The target is an archaeal protein of the histidine phosphatase family, or possibly one domain of it. Its binding site combines an exposed strand with the neighbouring helices and loops.

Target sequence: MKVILVRHGETEENSAGIFQGHIHGKLTEQGIDQARKAALRLKNEKIDAIFSSDLARAADTAKEIRHYHRDVPLILTESLREFSMGILTGKKKSEIGPIDWKNKRPEGVESEEQAKKRLRGFIDETYKKYPKSTVVFVSHGGAGRQMLALVQGKRLEEMPELGNASISIFEITEDKKHRIHMINNTGHLR

Starting sequence of the 63-residue minibinder: MRRYKVRLRNAAERRAAYAHLREVPFGGRLEVEEDDDGEVLSTRDPELAAALRRVARRVRRRR

A model of the two together, with the target as the first chain:
């Protein structure tokens, strides 16, 4: 299975440095333009299904991509959501002191292990249904980074931060020798 | 199996439906379609479809 991973376009919360978590969010004018550029970059790809986080910032990005693939199903899933940010949701990152994510994770914040479990489960379930297909996953910075870490067998901190509307491409194979073809590509944004 | 469709005619109906999706588990199985008349949500879960229809209808009838 070939996976084309897309991080949603820019939101106002991205620009303000705000923890979004499960906020639906709204794409900025620039975020919509980024989503359209990602859609143009993918218009000639052979896509069999588009999966998206149900959070509006991701779903709206996915709808732009589907514009050139109208015969392809767009499927919303909870499994592609960003990390839950719990009590940090809506707070500015610059106003929060250092966080001990390992030993003093704030209330309601999803752990790396929790996110890894749901994202691995989603990848495995999707592979069973689409083993020889090309699929698009529209997701978020943290969740996308965690998926790339899973595919490479690396820790989350070893993976690069993903840009808004960036494209990453990886393959899930029967022999478990997964490959990454592209990480955090933003060439379509100029 | 049958799919149940819910039309979202405007941004207000869409916001209400998506707010509902955030508050309840929907099992990761909801398809999105678009046509000239707006966004359509499609599911094999009749209870989810009924809930989304109620949310959209309440927006239409209020104000």
């Amino acid at each position: 299975m070939k996976v084309i991973l897309v991080r949603h376009g820019e939101t106002e919360e991205n620009s303000a440095g705000i923890f979004q978590g499960h906020i639906h969010g709204k794409l900025t004018e620039q975020g919509i333009d980024q989503a359209r550029k990602a859609a143009l970059r993918l218009k000639n790809e052979k896509i069999d299904a588009i999966f998206s986080s149900d959070l509006a910032r991701a779903a709206d990005t996915a709808k732009e991509i589907r514009h050139y693939h109208r015969d392809v199903p767009l499927i919303l899933t909870e499994s592609l959501r960003e990390f839950s940010m719990g009590i940090l949701t809506g707070k500015k990152k610059s106003e929060i002191g250092p966080i001990d994510w390992k030993n003093k994770r704030p209330e309601g914040v999803e752990s790396e292990e929790q996110a890894k479990k749901r994202l691995r489960g989603f990848i495995d379930e999707t592979y069973k249904k689409y083993p020889k297909s090309t699929v698009v996953f529209v997701s978020h910075g943290g969740a996308g980074r965690q998926m790339l870490a899973l595919v490479q067998g690396k820790r989350l901190e070893e993976m690069p931060e993903l840009g808004n509307a960036s494209i990453s491409i990886f393959e899930i194979t029967e022999d478990k020798k997964h490959r990454i073809h592209m990480i955090n590509n933003t060439g379509h944004l100029r | 199996m049958r799919r149940y469709k819910v039309r979202l005619r405007n941004a207000a109906e869409r916001r209400a439906a998506y707010a509902h999706l955030r508050e309840v588990p929907f099992g990761g199985r909801l398809e999105v379609e678009e046509d000239d008349d707006g966004e359509v949500l499609s599911t094999r879960d009749p209870e989810l479809a009924a809930a989304l229809r109620r949310v959209a209808r309440r927006v239409r009838r209020r104000r």

All structures and binding outcomes here are computed, not measured. Each mutant is made from, and compared with, the best design so far, called the reference.

## Y18S

Does Y18S compromise recognition of the target? Yes, predicted recognition is compromised. In the binder's first helix, Y18 rests against target H24, A56 and L76 and makes a backbone hydrogen bond to H24. The mutant has no reliable bound structure, probably because serine is too small to cover that surface.

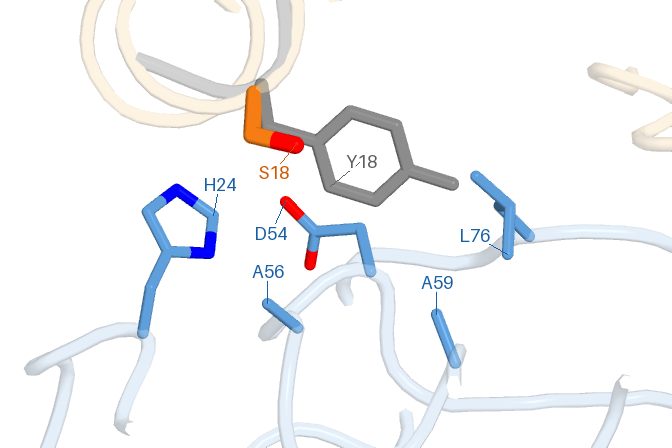
Y18S on the reference pose, with the old side chain gray, the new one orange, and target H24, A56 and L76 among the blue residues. Each close-up shows one of several predicted models, with close polar atoms joined by dashes; the text counts only contacts that most of the models share.

## Y18R, R22Q and R29A

Is the Y18R, R22Q, R29A mutant affinity-enhancing, affinity-reducing or neutral? It is predicted to be affinity-reducing. Binder Y18 and R22 both lean on target H24 from the first helix, while loop residue R29 lies near the like-charged target K129. Any relief of that repulsion may be outweighed by lost packing, but the mutant's placement is uncertain and the effects cannot be separated.

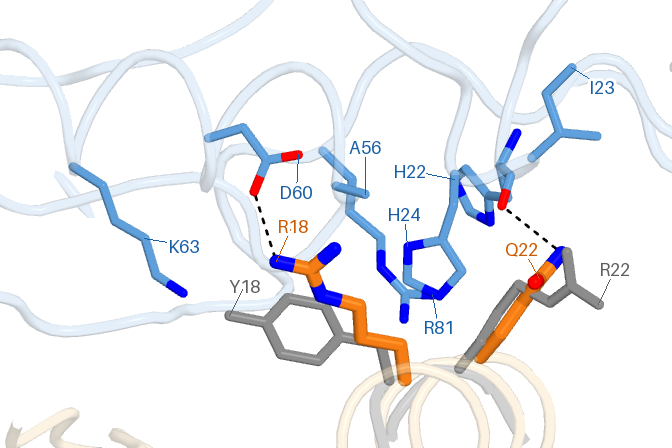
Y18R and R22Q, with target H22, H24, A56 and D60.

## Y18F, L21Y and F26A

Does binding go up, go down or stay flat with Y18F, L21Y and F26A? Predicted binding goes down. The binder's loop residue F26 lies against target D54, L76, T77 and E78, and alanine removes its ring. In the helix, position 18 loses a hydroxyl and position 21 gains bulk. Any of these could explain why no convincing complex emerges.

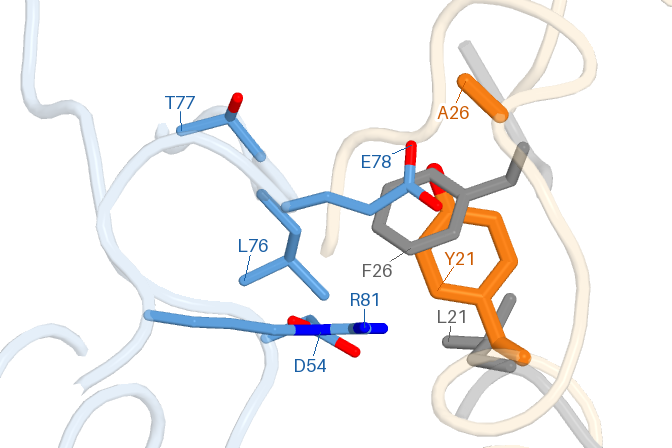
F26A and L21Y on the reference pose, with target D54, L76, E78 and R81.

## E34K

Does E34K compromise recognition? Yes, it is expected to. E34, on the binder's second strand, lies against target K63 and forms a salt bridge with it. Lysine would put positive charge beside positive charge, a likely reason the mutant cannot be placed reliably.

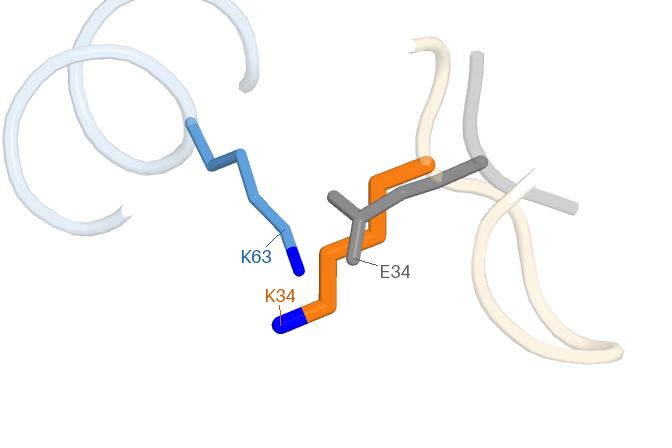
E34K on the reference pose, with target K63.

## F26Y

Does F26Y enhance affinity, reduce it or leave it alone? It enhances predicted affinity, and this mutant becomes the reference. The loop's ring still meets target D54 and E78, though no longer L76 and T77. It now also hydrogen bonds to D54 and, through backbone atoms, with E78, suggesting that a hydroxyl suits this polar patch. Elsewhere, binder R29 gains packing against target F51 and I75 and a salt bridge with E125.

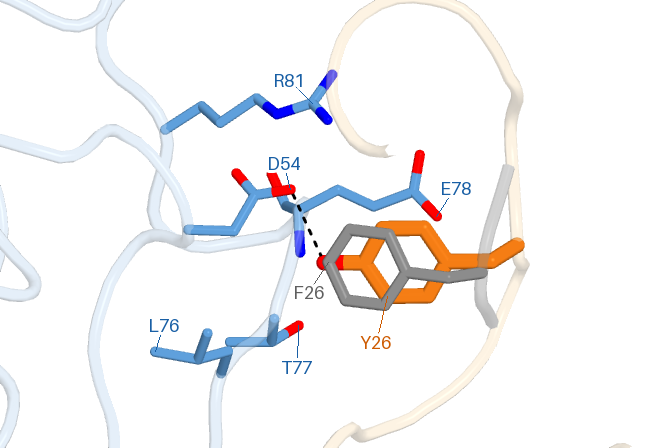
F26Y, with target D54, L76, T77 and E78.

## E39R

Up, down or flat: where does E39R take binding? Far down, by prediction. E39, on the binder's third strand, forms a salt bridge with target K63. Arginine presumably turns that attraction into repulsion, and no dependable binding arrangement is found.

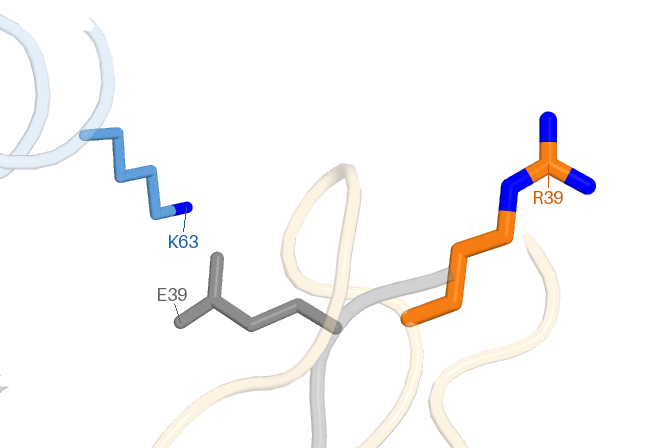
E39R on the reference pose, with target K63.

## E39D

Does E39D compromise recognition? Yes, modelled recognition suffers severely. Aspartate keeps the negative charge that pairs with target K63, yet the mutant's position on the target is unresolved. Its side chain is one carbon shorter, so reach may matter as well as charge.

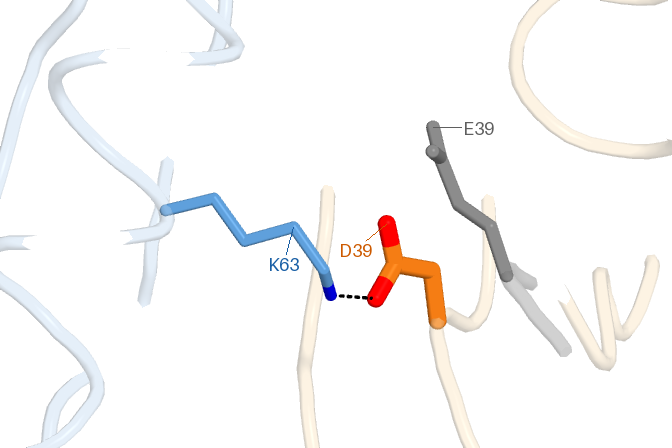
E39D, with target K63.

## L21F, G28I and E34S

Do L21F, G28I and E34S together enhance affinity, reduce it or neither? They greatly reduce predicted affinity. Binder L21 makes a backbone hydrogen bond to target R81, and loop residue G28 skims target L76, T77 and E78. In this reference, binder E34 only brushes target K63 and R66. Added bulk could crowd the helix or loop, but without a trustworthy complex the cause stays open.

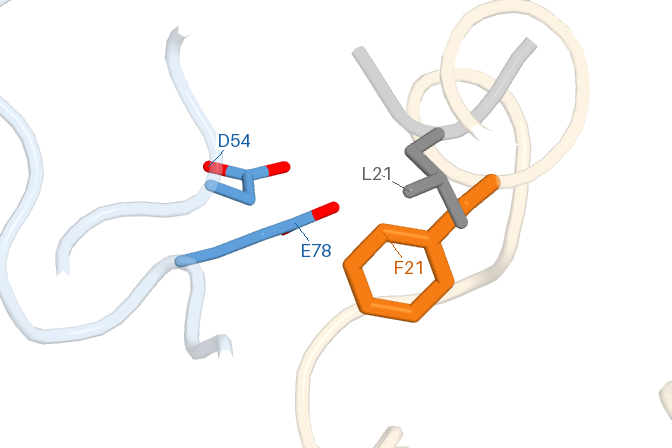
L21F within the combined mutant, with target D54 and E78.

## L21F

Is binding up, down or flat with L21F alone? Computed binding is sharply down, so this replacement is damaging by itself. The hydrogen bond from binder L21 to target R81 uses the backbone, so the contacts do not explain why the mutant lacks a clear bound position. The ring may fit poorly where the helix meets the rest of the binder.

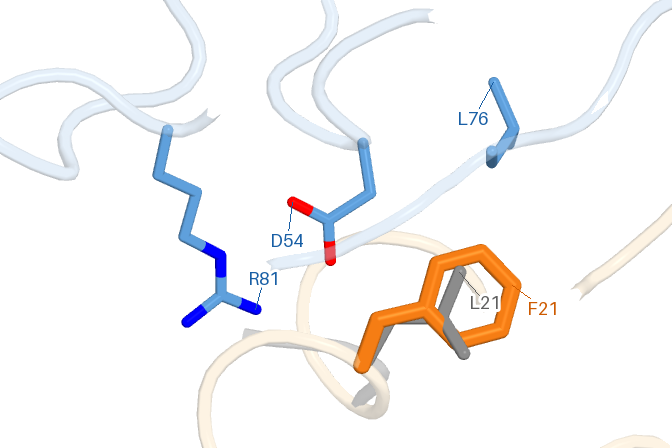
L21F, with target D54, L76 and R81.

## L21T, Y26M and V32L

Do L21T, Y26M and V32L compromise recognition? Yes, the predicted loss is large. Methionine cannot reproduce the hydroxyl bond from binder Y26 to target D54, and threonine generally suits a helix less than leucine does. V32L enlarges a binder strand residue facing target L74 and L76. No credible complex results, and no single replacement can be blamed.

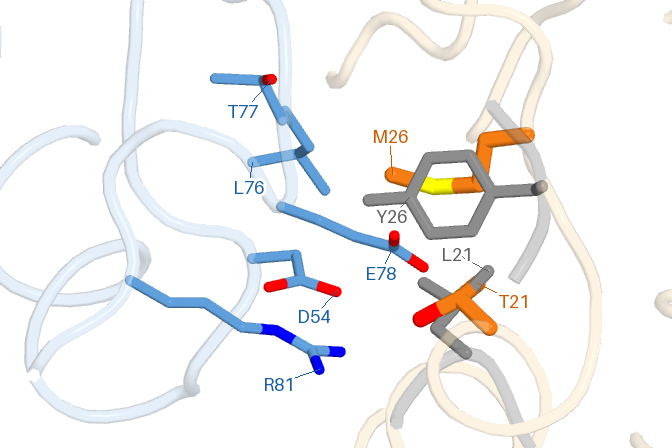
Y26M and L21T, with target D54, E78 and R81.

## V32L

Is V32L alone affinity-enhancing, affinity-reducing or neutral? It is predicted to be strongly affinity-enhancing, and it joins F26Y in the reference. Like valine, leucine pairs its backbone with target L74 and nestles against L74 and L76, but it also reaches K63. The longer side chain probably fills this hydrophobic patch better. The gain comes although binder Y18 loses contact with target L76 and binder E39 approaches the like-charged target D60. This points to L21T, Y26M or both as the previous mutant's problem.

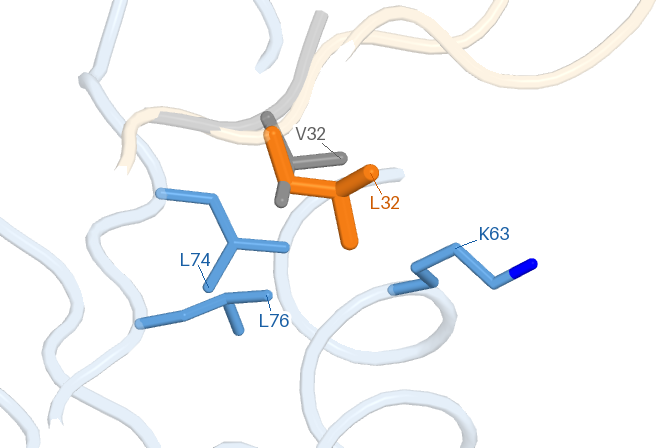
V32L, with target K63, L74 and L76.

## R29H

Up, down or flat: how does R29H affect binding? Predicted binding is about flat, and the reference stays. Binder R29 lies against target F51, I75 and F122, with a salt bridge to E125 and a hydrogen bond to T126. Histidine keeps only the I75 contact, which suggests the others bring little net benefit.

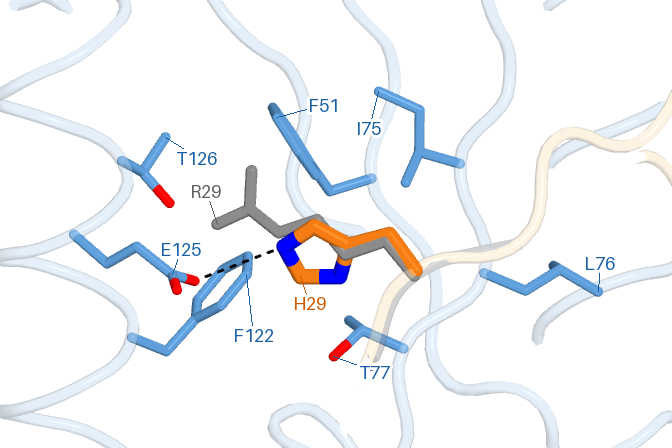
R29H, with target F51, I75, F122, E125 and T126.

## E34L

Does E34L compromise recognition? Yes, computed recognition is much poorer. In this reference, binder E34 both presses against target K63 and pairs with its charge. Leucine could offer packing but no salt bridge, which may be why the mutant has no well-defined bound position.

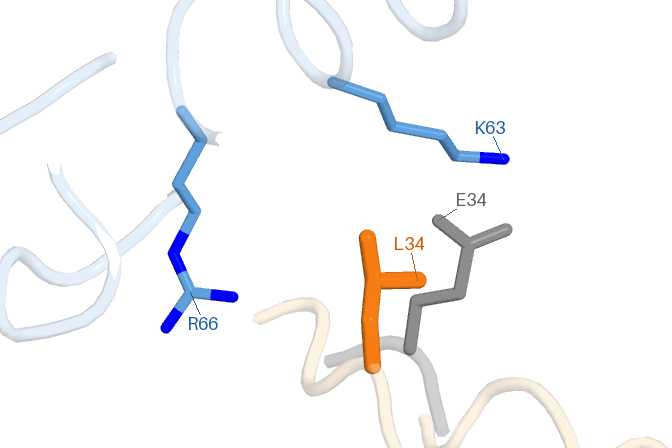
E34L, with target K63 and R66.

## R29A, L30G and L32V

Do R29A, L30G and L32V raise affinity, lower it or leave it unchanged? They lower predicted affinity greatly. The binder loses its long side chain at 29 and reverts to the less favored valine at 32. Glycine may also loosen the strand where binder L30 pairs with the backbone of target L76. The complex is too uncertain to apportion the loss.

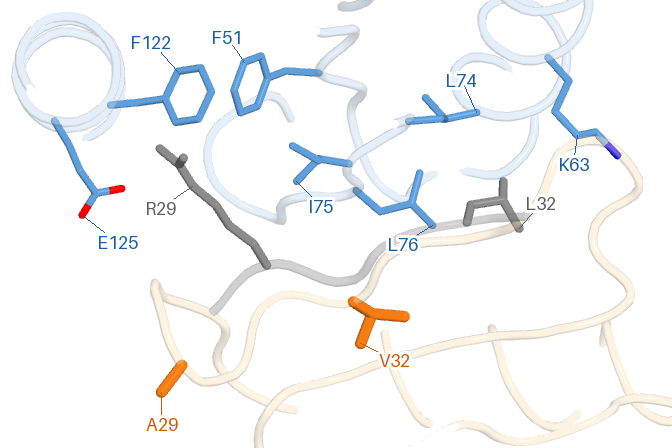
R29A and L32V on the reference pose, with target K63, L74, I75 and E125.

## E34S

Does E34S send binding up, send it down or leave it flat? Modelled binding goes far down. Serine is polar but short and uncharged, so it cannot replace the binder's salt bridge to target K63, and no reliable complex appears. Together with the lysine and leucine mutants, this suggests position 34 needs negative charge.

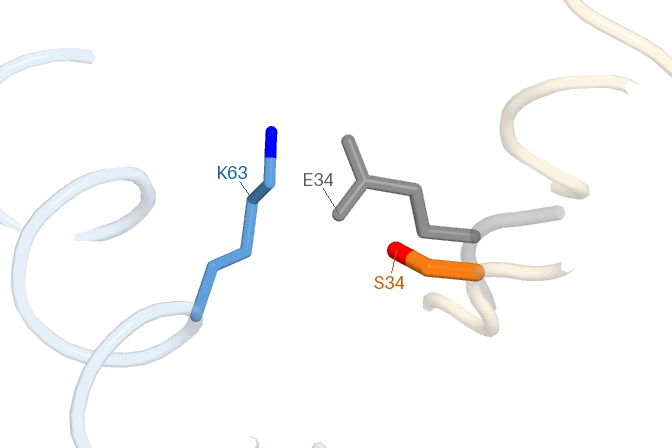
E34S, with target K63.

## L41M

Does L41M compromise recognition? Yes, predicted recognition falls steeply. Either side chain, on the binder's third strand, only grazes target L76. Binder Y18 even gains packing against target D54 and A59, as does binder L30 against target L76. The contacts do not explain this loss.

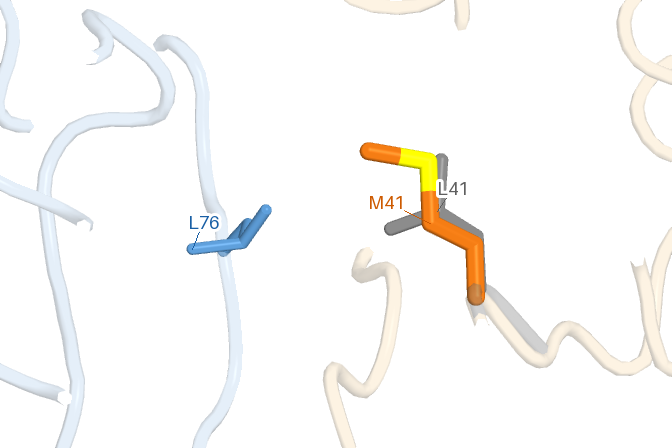
L41M, with target L76.

## A19E, R29H and E31I

Is the A19E, R29H, E31I mutant affinity-enhancing, affinity-reducing or neutral? It is predicted to be affinity-enhancing, and all three replacements enter the reference. Before and after, binder helix position 19 makes only glancing contact with target H24, as does strand position 31 with target L74 and I75. Binder H29 again keeps just the packing against target I75. Since R29H alone is about neutral, the gain probably involves the other replacements or the combination. Isoleucine's preference for strands might help, but the contacts give no clear reason.

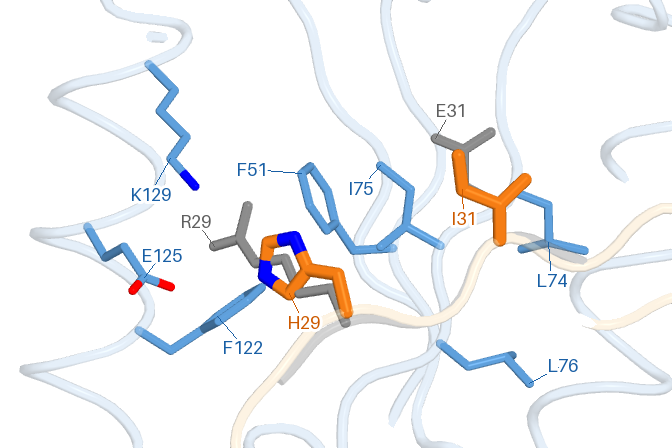
R29H and E31I, with target F51, L74, I75 and E125.

## L30W

Is binding up, down or flat with L30W? It is expected to be far down. Binder L30 joins the second strand to target L76 through a backbone hydrogen bond. The mutant cannot be positioned with confidence, perhaps because tryptophan's bulk obstructs that pairing.

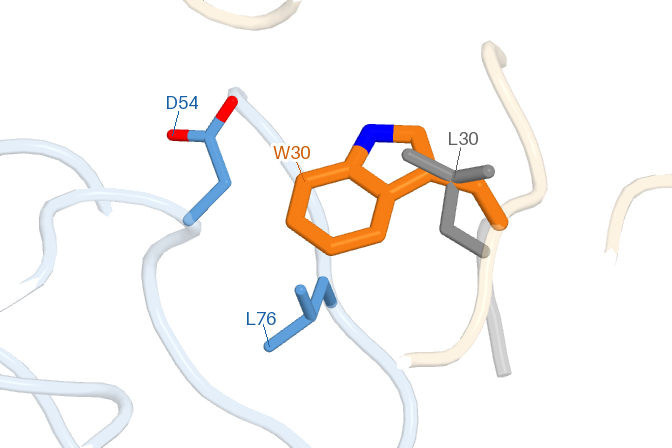
L30W on the reference pose, with target D54 and L76.

## What does this target want from a binder?

The best design carries A19E, F26Y, R29H, E31I and V32L. It is predicted to bind far better than the starting design, and its interface is modelled with confidence.

Final sequence: MRRYKVRLRNAAERRAAYEHLREVPYGGHLILEEDDDGEVLSTRDPELAAALRRVARRVRRRR

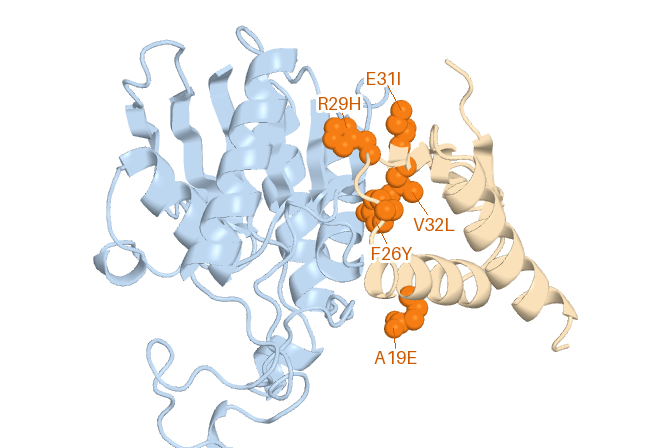
The final complex, with the target pale blue, the binder pale orange and the side chains that differ from the start as orange spheres.

The predictions favor a binder strand whose positions 30 and 32 pair with the backbone of target L76 and L74, with leucine preferred over valine at 32. They favor tyrosine at binder position 26, offering both a ring and a hydroxyl to target D54 and E78. They also favor keeping binder Y18 against target H24 and A56, and glutamates at 34 and 39 beside target K63. Binder position 29 accepts arginine or histidine, while E19 and I31 are supported only in combination with H29. Binder R14 and G27 keep their bonds to target D60 and E78, respectively, but their importance is untested.

The predictions argue against serine at binder position 18, removing or reversing the charge at 34, and shortening the acid or reversing its charge at 39. They also favor leaving the binder's leucines at 21, 30 and 41 in place: phenylalanine, tryptophan and methionine, respectively, are costly there, even though those leucine side chains make little direct contact with the target.